# Mutating a minibinder against a fungal DUF1772 protein

The starting design is a 73-residue minibinder that lays two helices against a helical, largely hydrophobic surface of a fungal DUF1772-domain-containing protein.

Target sequence: MATQPVPLSTQLHALGVTAALVYSGFSFGASYLTVPLVIPLPARHATVFFRDFFYNGATAMVPLSLLGAAACATGSYVLRSNARSAEGVVRVLGQEVRASTLGYIAAAALMAGLPWTQAVMMAVNNRLIALAADPGASDRAAAEVVDLLRQWRWMNFVRSTLGLVGGVLGLSAIVGQK

Starting binder: LSAEFYIDLFFLYLNFLAERFEPSEEDEEFLYDLGFFAYLFIRFYFGEEAAEEFLERFERFIERFRRRRRERR

Predicted structure:
Amino acid sequence: MATQPVPLSTQLHALGVTAALVYSGFSFGASYLTVPLVIPLPARHATVFFRDFFYNGATAMVPLSLLGAAACATGSYVLRSNARSAEGVVRVLGQEVRASTLGYIAAAALMAGLPWTQAVMMAVNNRLIALAADPGASDRAAAEVVDLLRQWRWMNFVRSTLGLVGGVLGLSAIVGQK
Amino acid sequence: LSAEFYIDLFFLYLNFLAERFEPSEEDEEFLYDLGFFAYLFIRFYFGEEAAEEFLERFERFIERFRRRRRERR
């Protein structure tokens, strides 16, 4: 069976899209499924769960976002640089956009999760983790714990949307070219 | 999440690219840009000492790529 070699740019974009969609799925699951199950727990247990969930989540989520962004950006670099398979365009919201531009936008969307986390989410993360160290303080602050978890849920929906946008645009760059 | 984990991850990716790039000055510049980003990431999250360890390893990596470029002219 004869097969054509897949261009390096397509391999890289596919790798990046895969990482982005896995990232988005994990992140969405955290907000949609996990946090609502933690909120009704006694606060002393909810904060400990959040601490462990946060640290374990970071072990997968940070590498996935880095890999996804790097692969999307590198695929776009390759697409622009080499004598090519003709780079196509993709129609997005009535505009024709170069496939390589979509890969760079996908990379930017994935990388935006880091400053979003640092600027928007870390204060909530740090407060919940601090409460996890003191069960009595957690229980005395039960209303605060619920409020912080609800805040985290929505801020993380934003983060998961960034991954989804990156993945969909990257996928469009692969399959939607004309 | 140790610095070493991220250093190894960055070099896994860089080596993957180096094996697939046709050595050129443009490709070398792109690898430098990736190395600079990785250096900043490690420096920001793990400090200067870890970033210097990355940089020493990166210098060996980029020299290996330059050698391949000269051999394939």

The binder's first helix runs from target Val62 and Pro63 past Thr74 to Leu8. Its second returns from target Tyr77 and Ser81 toward Leu66 and Met111. All structures here are computed, and every binding verdict is derived from them rather than measured. Each mutant is made from the running best, initially the starting design.

## Mutant 1

Q: Binder Glu26 hydrogen-bonds to target Tyr77 and Ser81, and binder Phe41 rests on target Val62 and Leu66. Would Glu26Val with Phe41Ile be predicted to bind less well than the running best?

A: Yes, far less well, and both mutations are dropped. No reliable binding pose emerges. Both replacements are β-branched, which suits helices less well, and valine has no polar group, but either could be responsible.

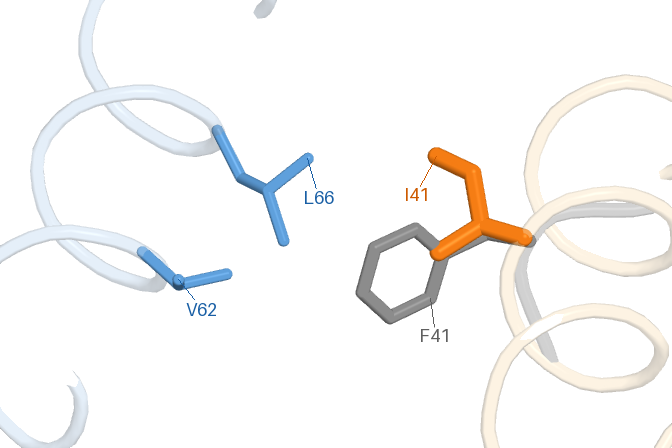
Phe41Ile, overlaid on the earlier pose beside target Val62 and Leu66, with the old side chain gray, the new one orange and target residues blue. The close-ups each come from a single predicted structure, whose polar contacts are dashed; the description keeps to bonds found in a majority of the models.

## Mutant 2

Q: Binder Phe21, in a loop, contacts target Leu8 and Tyr77, while binder Leu34 only grazes target Thr74. What are Phe21His and Leu34Ala together expected to do to binding?

A: They impair predicted binding severely and are discarded. The model cannot place the binder with confidence. Histidine may be too polar here, or alanine may weaken the binder's own packing.

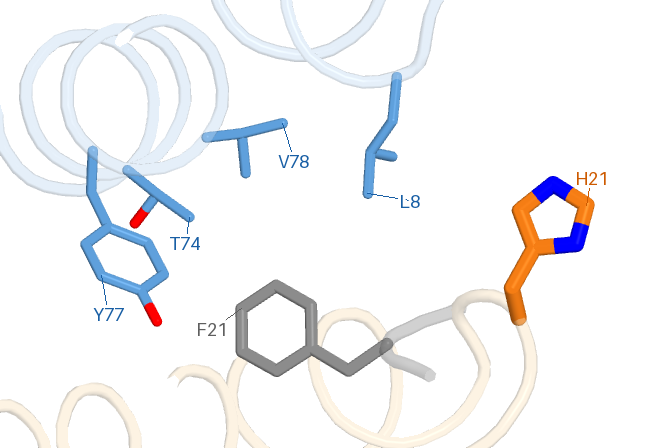
Phe21His, overlaid on the earlier pose near target Leu8, Tyr77 and Val78.

## Mutant 3

Q: Binder Leu1 touches target Thr59. Binder Tyr13 lies against target Leu67 and Ala70, hydrogen-bonding to Thr74 and the Ala70 backbone. If you tried Leu1Gln with Tyr13Phe, what prediction would you anticipate?

A: A decline in predicted binding, so neither is kept. Gln1 finds no stable partner. Phe13 nestles among target Leu12, Leu15, Leu67, Ala70 and Ala71 but lacks the hydroxyl for hydrogen bonding, and binder Phe5 and Leu9 leave target Pro63. Either mutation could contribute.

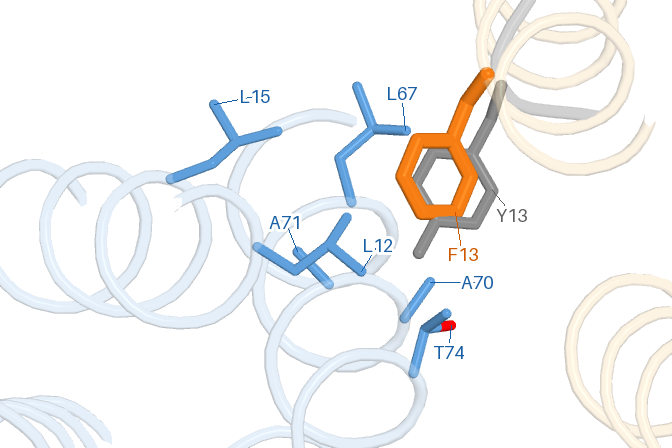
Tyr13Phe among target Leu12, Leu15, Leu67, Ala70, Ala71 and Thr74.

## Mutant 4

Q: Binder Phe30, in the second helix, sits against target Thr74 and Tyr77. In which direction does Phe30Tyr push predicted binding?

A: Sharply downward, and the running best stands. Tyr30 keeps the packing and adds hydrogen bonds to the side chain and backbone of target Thr74, while binder Phe37 loses target Leu66 and Met111. These contacts do not readily explain so large a fall.

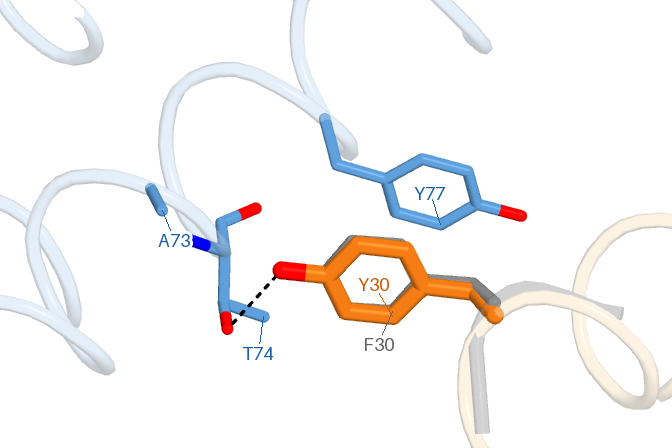
Phe30Tyr beside target Ala73, Thr74 and Tyr77.

## Mutant 5

Q: Leu1, at the binder's tip, rests on target Thr59. Would Leu1Gln alone be preferred over the running best in the predictions?

A: No, the running best is predicted to bind better and stays. Gln1 makes no lasting contact, binder Tyr6 loses target Leu66, and binder Leu9 trades target Pro63 for Leu67. In this background, an unpartnered glutamine seems to let the first helix shift. This could also account for mutant 3.

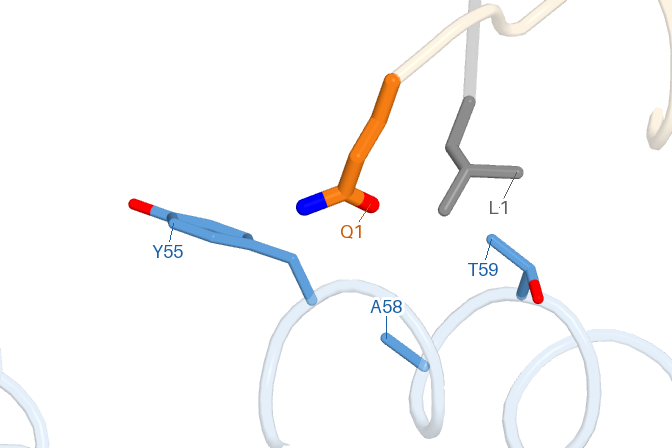
Leu1Gln near target Tyr55, Ala58 and Thr59.

## Mutant 6

Q: Binder Glu26 lies against target Tyr77, bonds to it through the backbone, and hydrogen-bonds to target Ser81. Would Glu26Asp be expected to bind less well than the running best?

A: No, predicted binding is about the same, and Glu26 stays. The shorter Asp26 retains only the backbone bond to Tyr77, suggesting that the Ser81 bond and the packing add little.

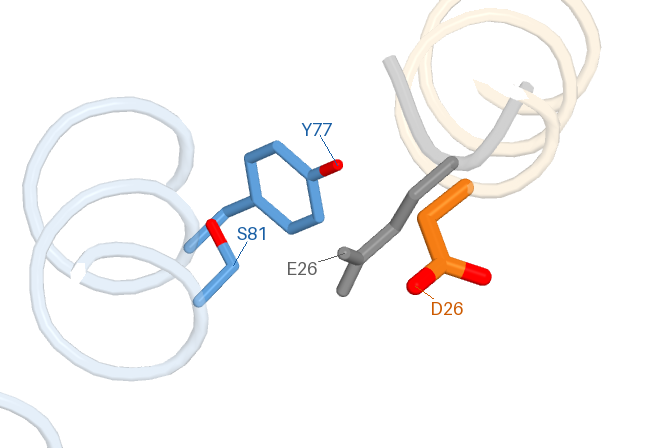
Glu26Asp beside target Tyr77 and Ser81.

## Mutant 7

Q: Binder Leu1 has target Thr59 as its only partner. What does Leu1Phe do to modelled binding?

A: It leaves modelled binding essentially unchanged and is not adopted. The ring covers target Ala58 as well as Thr59, but extra nonpolar contact at this end apparently earns little.

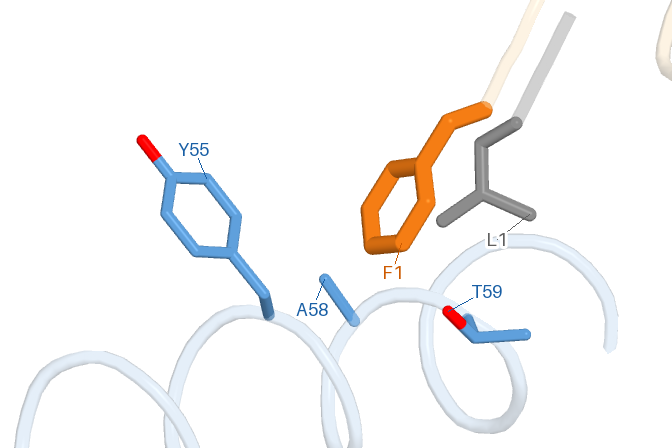
Leu1Phe near target Tyr55, Ala58 and Thr59.

## Mutant 8

Q: Binder Phe10, in the first helix, just brushes target Leu66. If you tried Phe10Tyr, what computed outcome would you anticipate?

A: A decline in computed binding, so Phe10 remains. Tyr10 sits more fully on target Leu66, but binder Leu1, Phe5 and Tyr6 lose target Thr59, Pro63 and Val62, respectively. Tyr6 instead hydrogen-bonds to the Thr59 backbone. Accommodating the hydroxyl may unseat this end of the helix.

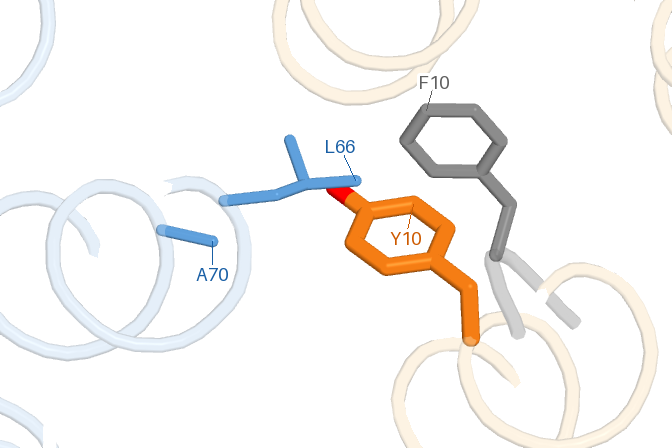
Phe10Tyr beside target Leu66 and Ala70.

## Mutant 9

Q: Binder Tyr13 hydrogen-bonds to target Ala70 and Thr74, and binder Glu26 to target Tyr77 and Ser81. Which way do Tyr13Phe and Glu26Asp together push predicted binding?

A: Downward, and neither is carried forward. Phe13 again swaps hydrogen bonds for nonpolar contacts, and Asp26 keeps only its backbone bond. Since Glu26Asp alone is about neutral, the missing Tyr13 hydroxyl is the likelier cause.

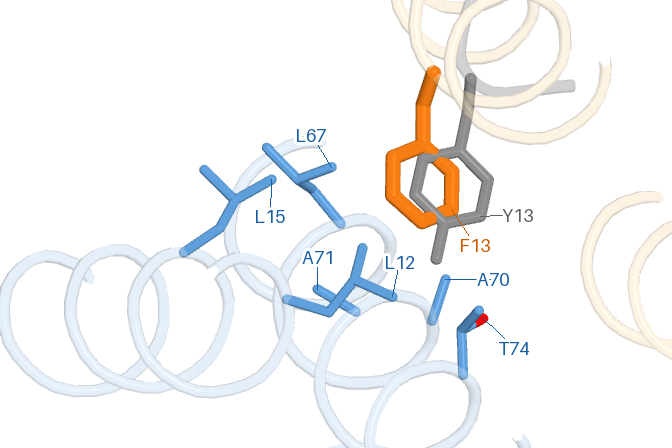
Tyr13Phe with target Leu12, Leu15, Leu67, Ala70, Ala71 and Thr74.

## Mutant 10

Q: Binder Tyr6 spans target Val62, Pro63 and Leu66, while binder Leu34 scarcely reaches target Thr74. Would the predictions prefer Tyr6Trp with Leu34Tyr over the running best?

A: No, the running best is predicted to bind far better and is retained. The mutant has no dependable pose. Both side chains grow, so crowding is plausible, though their effects cannot be separated.

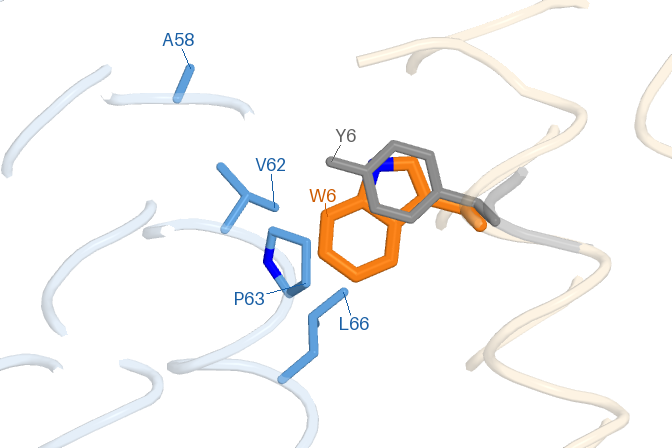
Tyr6Trp, overlaid on the earlier pose near target Val62, Pro63 and Leu66.

## Mutant 11

Q: Binder Phe37, in the second helix, contacts target Leu66 and Met111. Would Phe37Gly be predicted to bind less well than the running best?

A: No, about as well, and Phe37 stays. Gly37 makes no consistent contact, but binder Phe10 now settles onto target Leu66, perhaps compensating. The loss of Phe37's contacts is therefore an unlikely explanation for mutant 4.

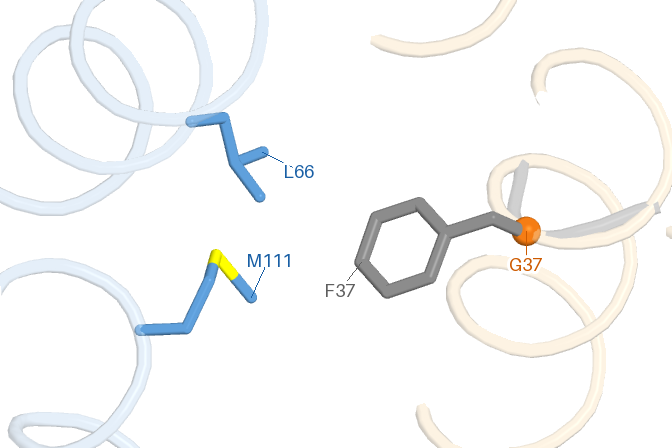
Phe37Gly near target Leu66 and Met111.

## Mutant 12

Q: Binder Asp27 makes backbone and side-chain hydrogen bonds to target Tyr77, and binder Phe30 lies on target Thr74 and Tyr77. What are Asp27Asn and Phe30Tyr together expected to do to binding?

A: They enhance predicted binding, and this mutant becomes the running best. Asn27 preserves the Tyr77 bonds, Tyr30 hydrogen-bonds to Thr74, and binder Phe21 gains target Val78. Phe30Tyr alone fares far worse, so Asn27 makes the difference in its presence. Removing a charge beside a nonpolar surface may help, but Asp27Asn is untested alone.

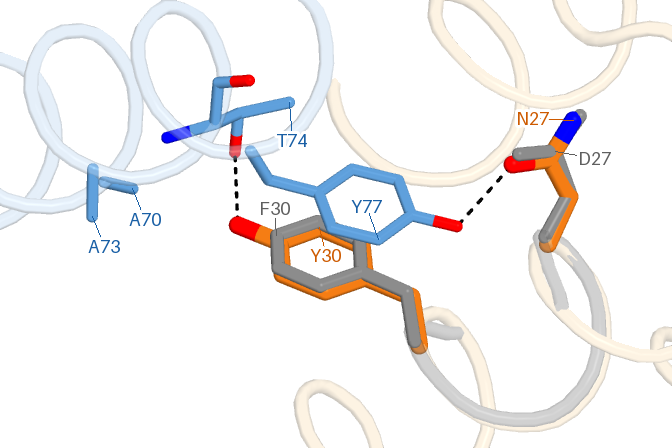
Phe30Tyr and Asp27Asn near target Ala73, Thr74 and Tyr77.

## Mutant 13

Q: Binder Leu17 sits against target Leu12 and Thr74, and binder Asn27 hydrogen-bonds to target Tyr77. If you tried Leu17Glu with Asn27Arg, what prediction would you anticipate?

A: A steep decline in predicted binding, and both are rejected. The binder's placement becomes uncertain. Burying glutamate against leucine is probably costly, and arginine may not fit beside Tyr77, but neither is tested separately.

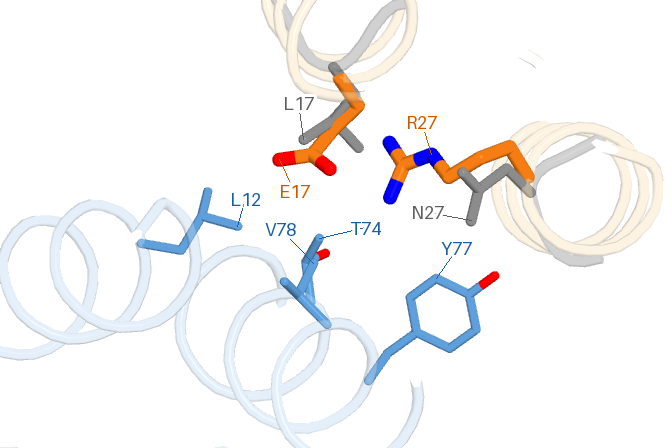
Leu17Glu and Asn27Arg, overlaid on the earlier pose near target Leu12, Thr74 and Tyr77.

## Mutant 14

Q: Binder Tyr13 hydrogen-bonds to target Ala70 and Thr74, while binder Phe21 contacts target Leu8, Tyr77 and Val78. In which direction do Tyr13Val and Phe21Val push modelled binding?

A: Far downward, leaving the running best in place. No trustworthy pose is found. Valine offers neither an aromatic ring's reach nor a hydroxyl, so both sites probably lose contact, with the blame unresolved.

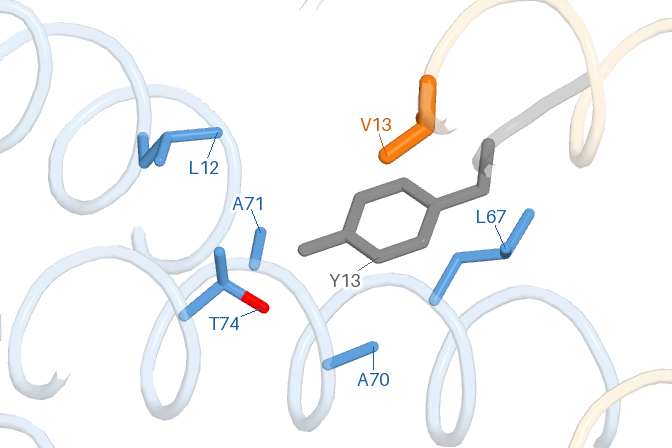
Tyr13Val near target Leu12, Leu67, Ala70 and Thr74.

## Mutant 15

Q: The running best carries Asn27 and Tyr30, and its Leu1 touches target Thr59. Would Leu1Gln here be predicted to engage the target better?

A: Yes, predicted binding improves, and this mutant becomes the running best. Gln1 lies against target Thr59 and hydrogen-bonds to its backbone, a partnership missing in mutants 3 and 5. The distant mutations may seat the binder so that the amide can reach, though the contacts do not show how.

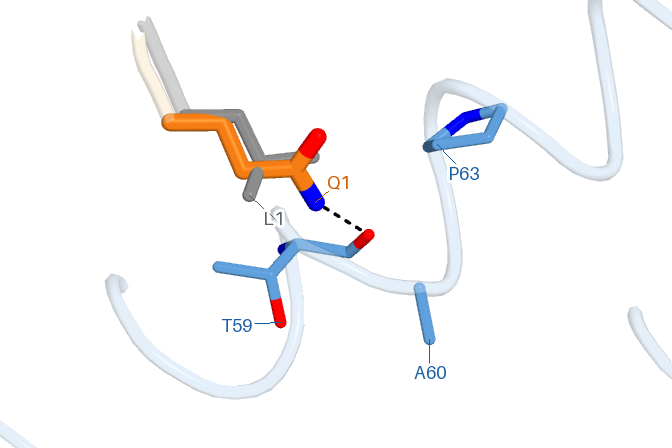
Leu1Gln beside target Thr59, Ala60 and Pro63.

## The final design and what the target wants

The overall best carries Leu1Gln, Asp27Asn and Phe30Tyr. It has a confidently modelled interface and is predicted to bind better than the starting design.

Final binder: QSAEFYIDLFFLYLNFLAERFEPSEENEEYLYDLGFFAYLFIRFYFGEEAAEEFLERFERFIERFRRRRRERR

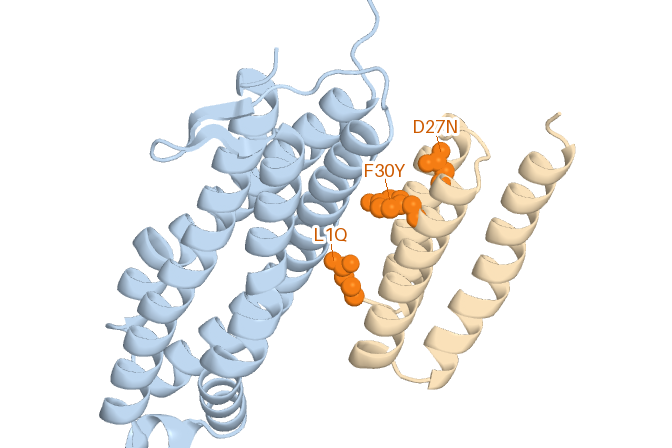
The final complex, with the target pale blue, the binder pale orange and side chains that differ from the start as orange spheres.

The predictions favor nonpolar packing with a few well-placed, uncharged hydrogen-bonding groups. At the center, they favor binder Tyr13 bonding to target Ala70 and Thr74, and binder Asn27 and Tyr30 together against target Tyr77 and Thr74. With that pair present, binder Gln1 is favored at target Thr59.

Around these, binder Phe5, Tyr6, Leu9 and Phe41 cover the target's Val62, Pro63 and Leu66 patch, while binder Leu17 and Phe21 cover target Leu12, Leu8 and Val78. Keeping large, mostly nonpolar side chains here is the cautious choice, although Phe5 and Leu9 are never mutated and the others change only in pairs. The binder tolerates Asp26 or Gly37 in the starting background.

The predictions discourage Tyr10, probably Phe13, and either Tyr30 or Gln1 introduced alone into the starting binder. They also disfavor the tested pairs that shrink the binder's aromatic contacts, add charge at positions 17 and 27, or add bulk at 6 and 34.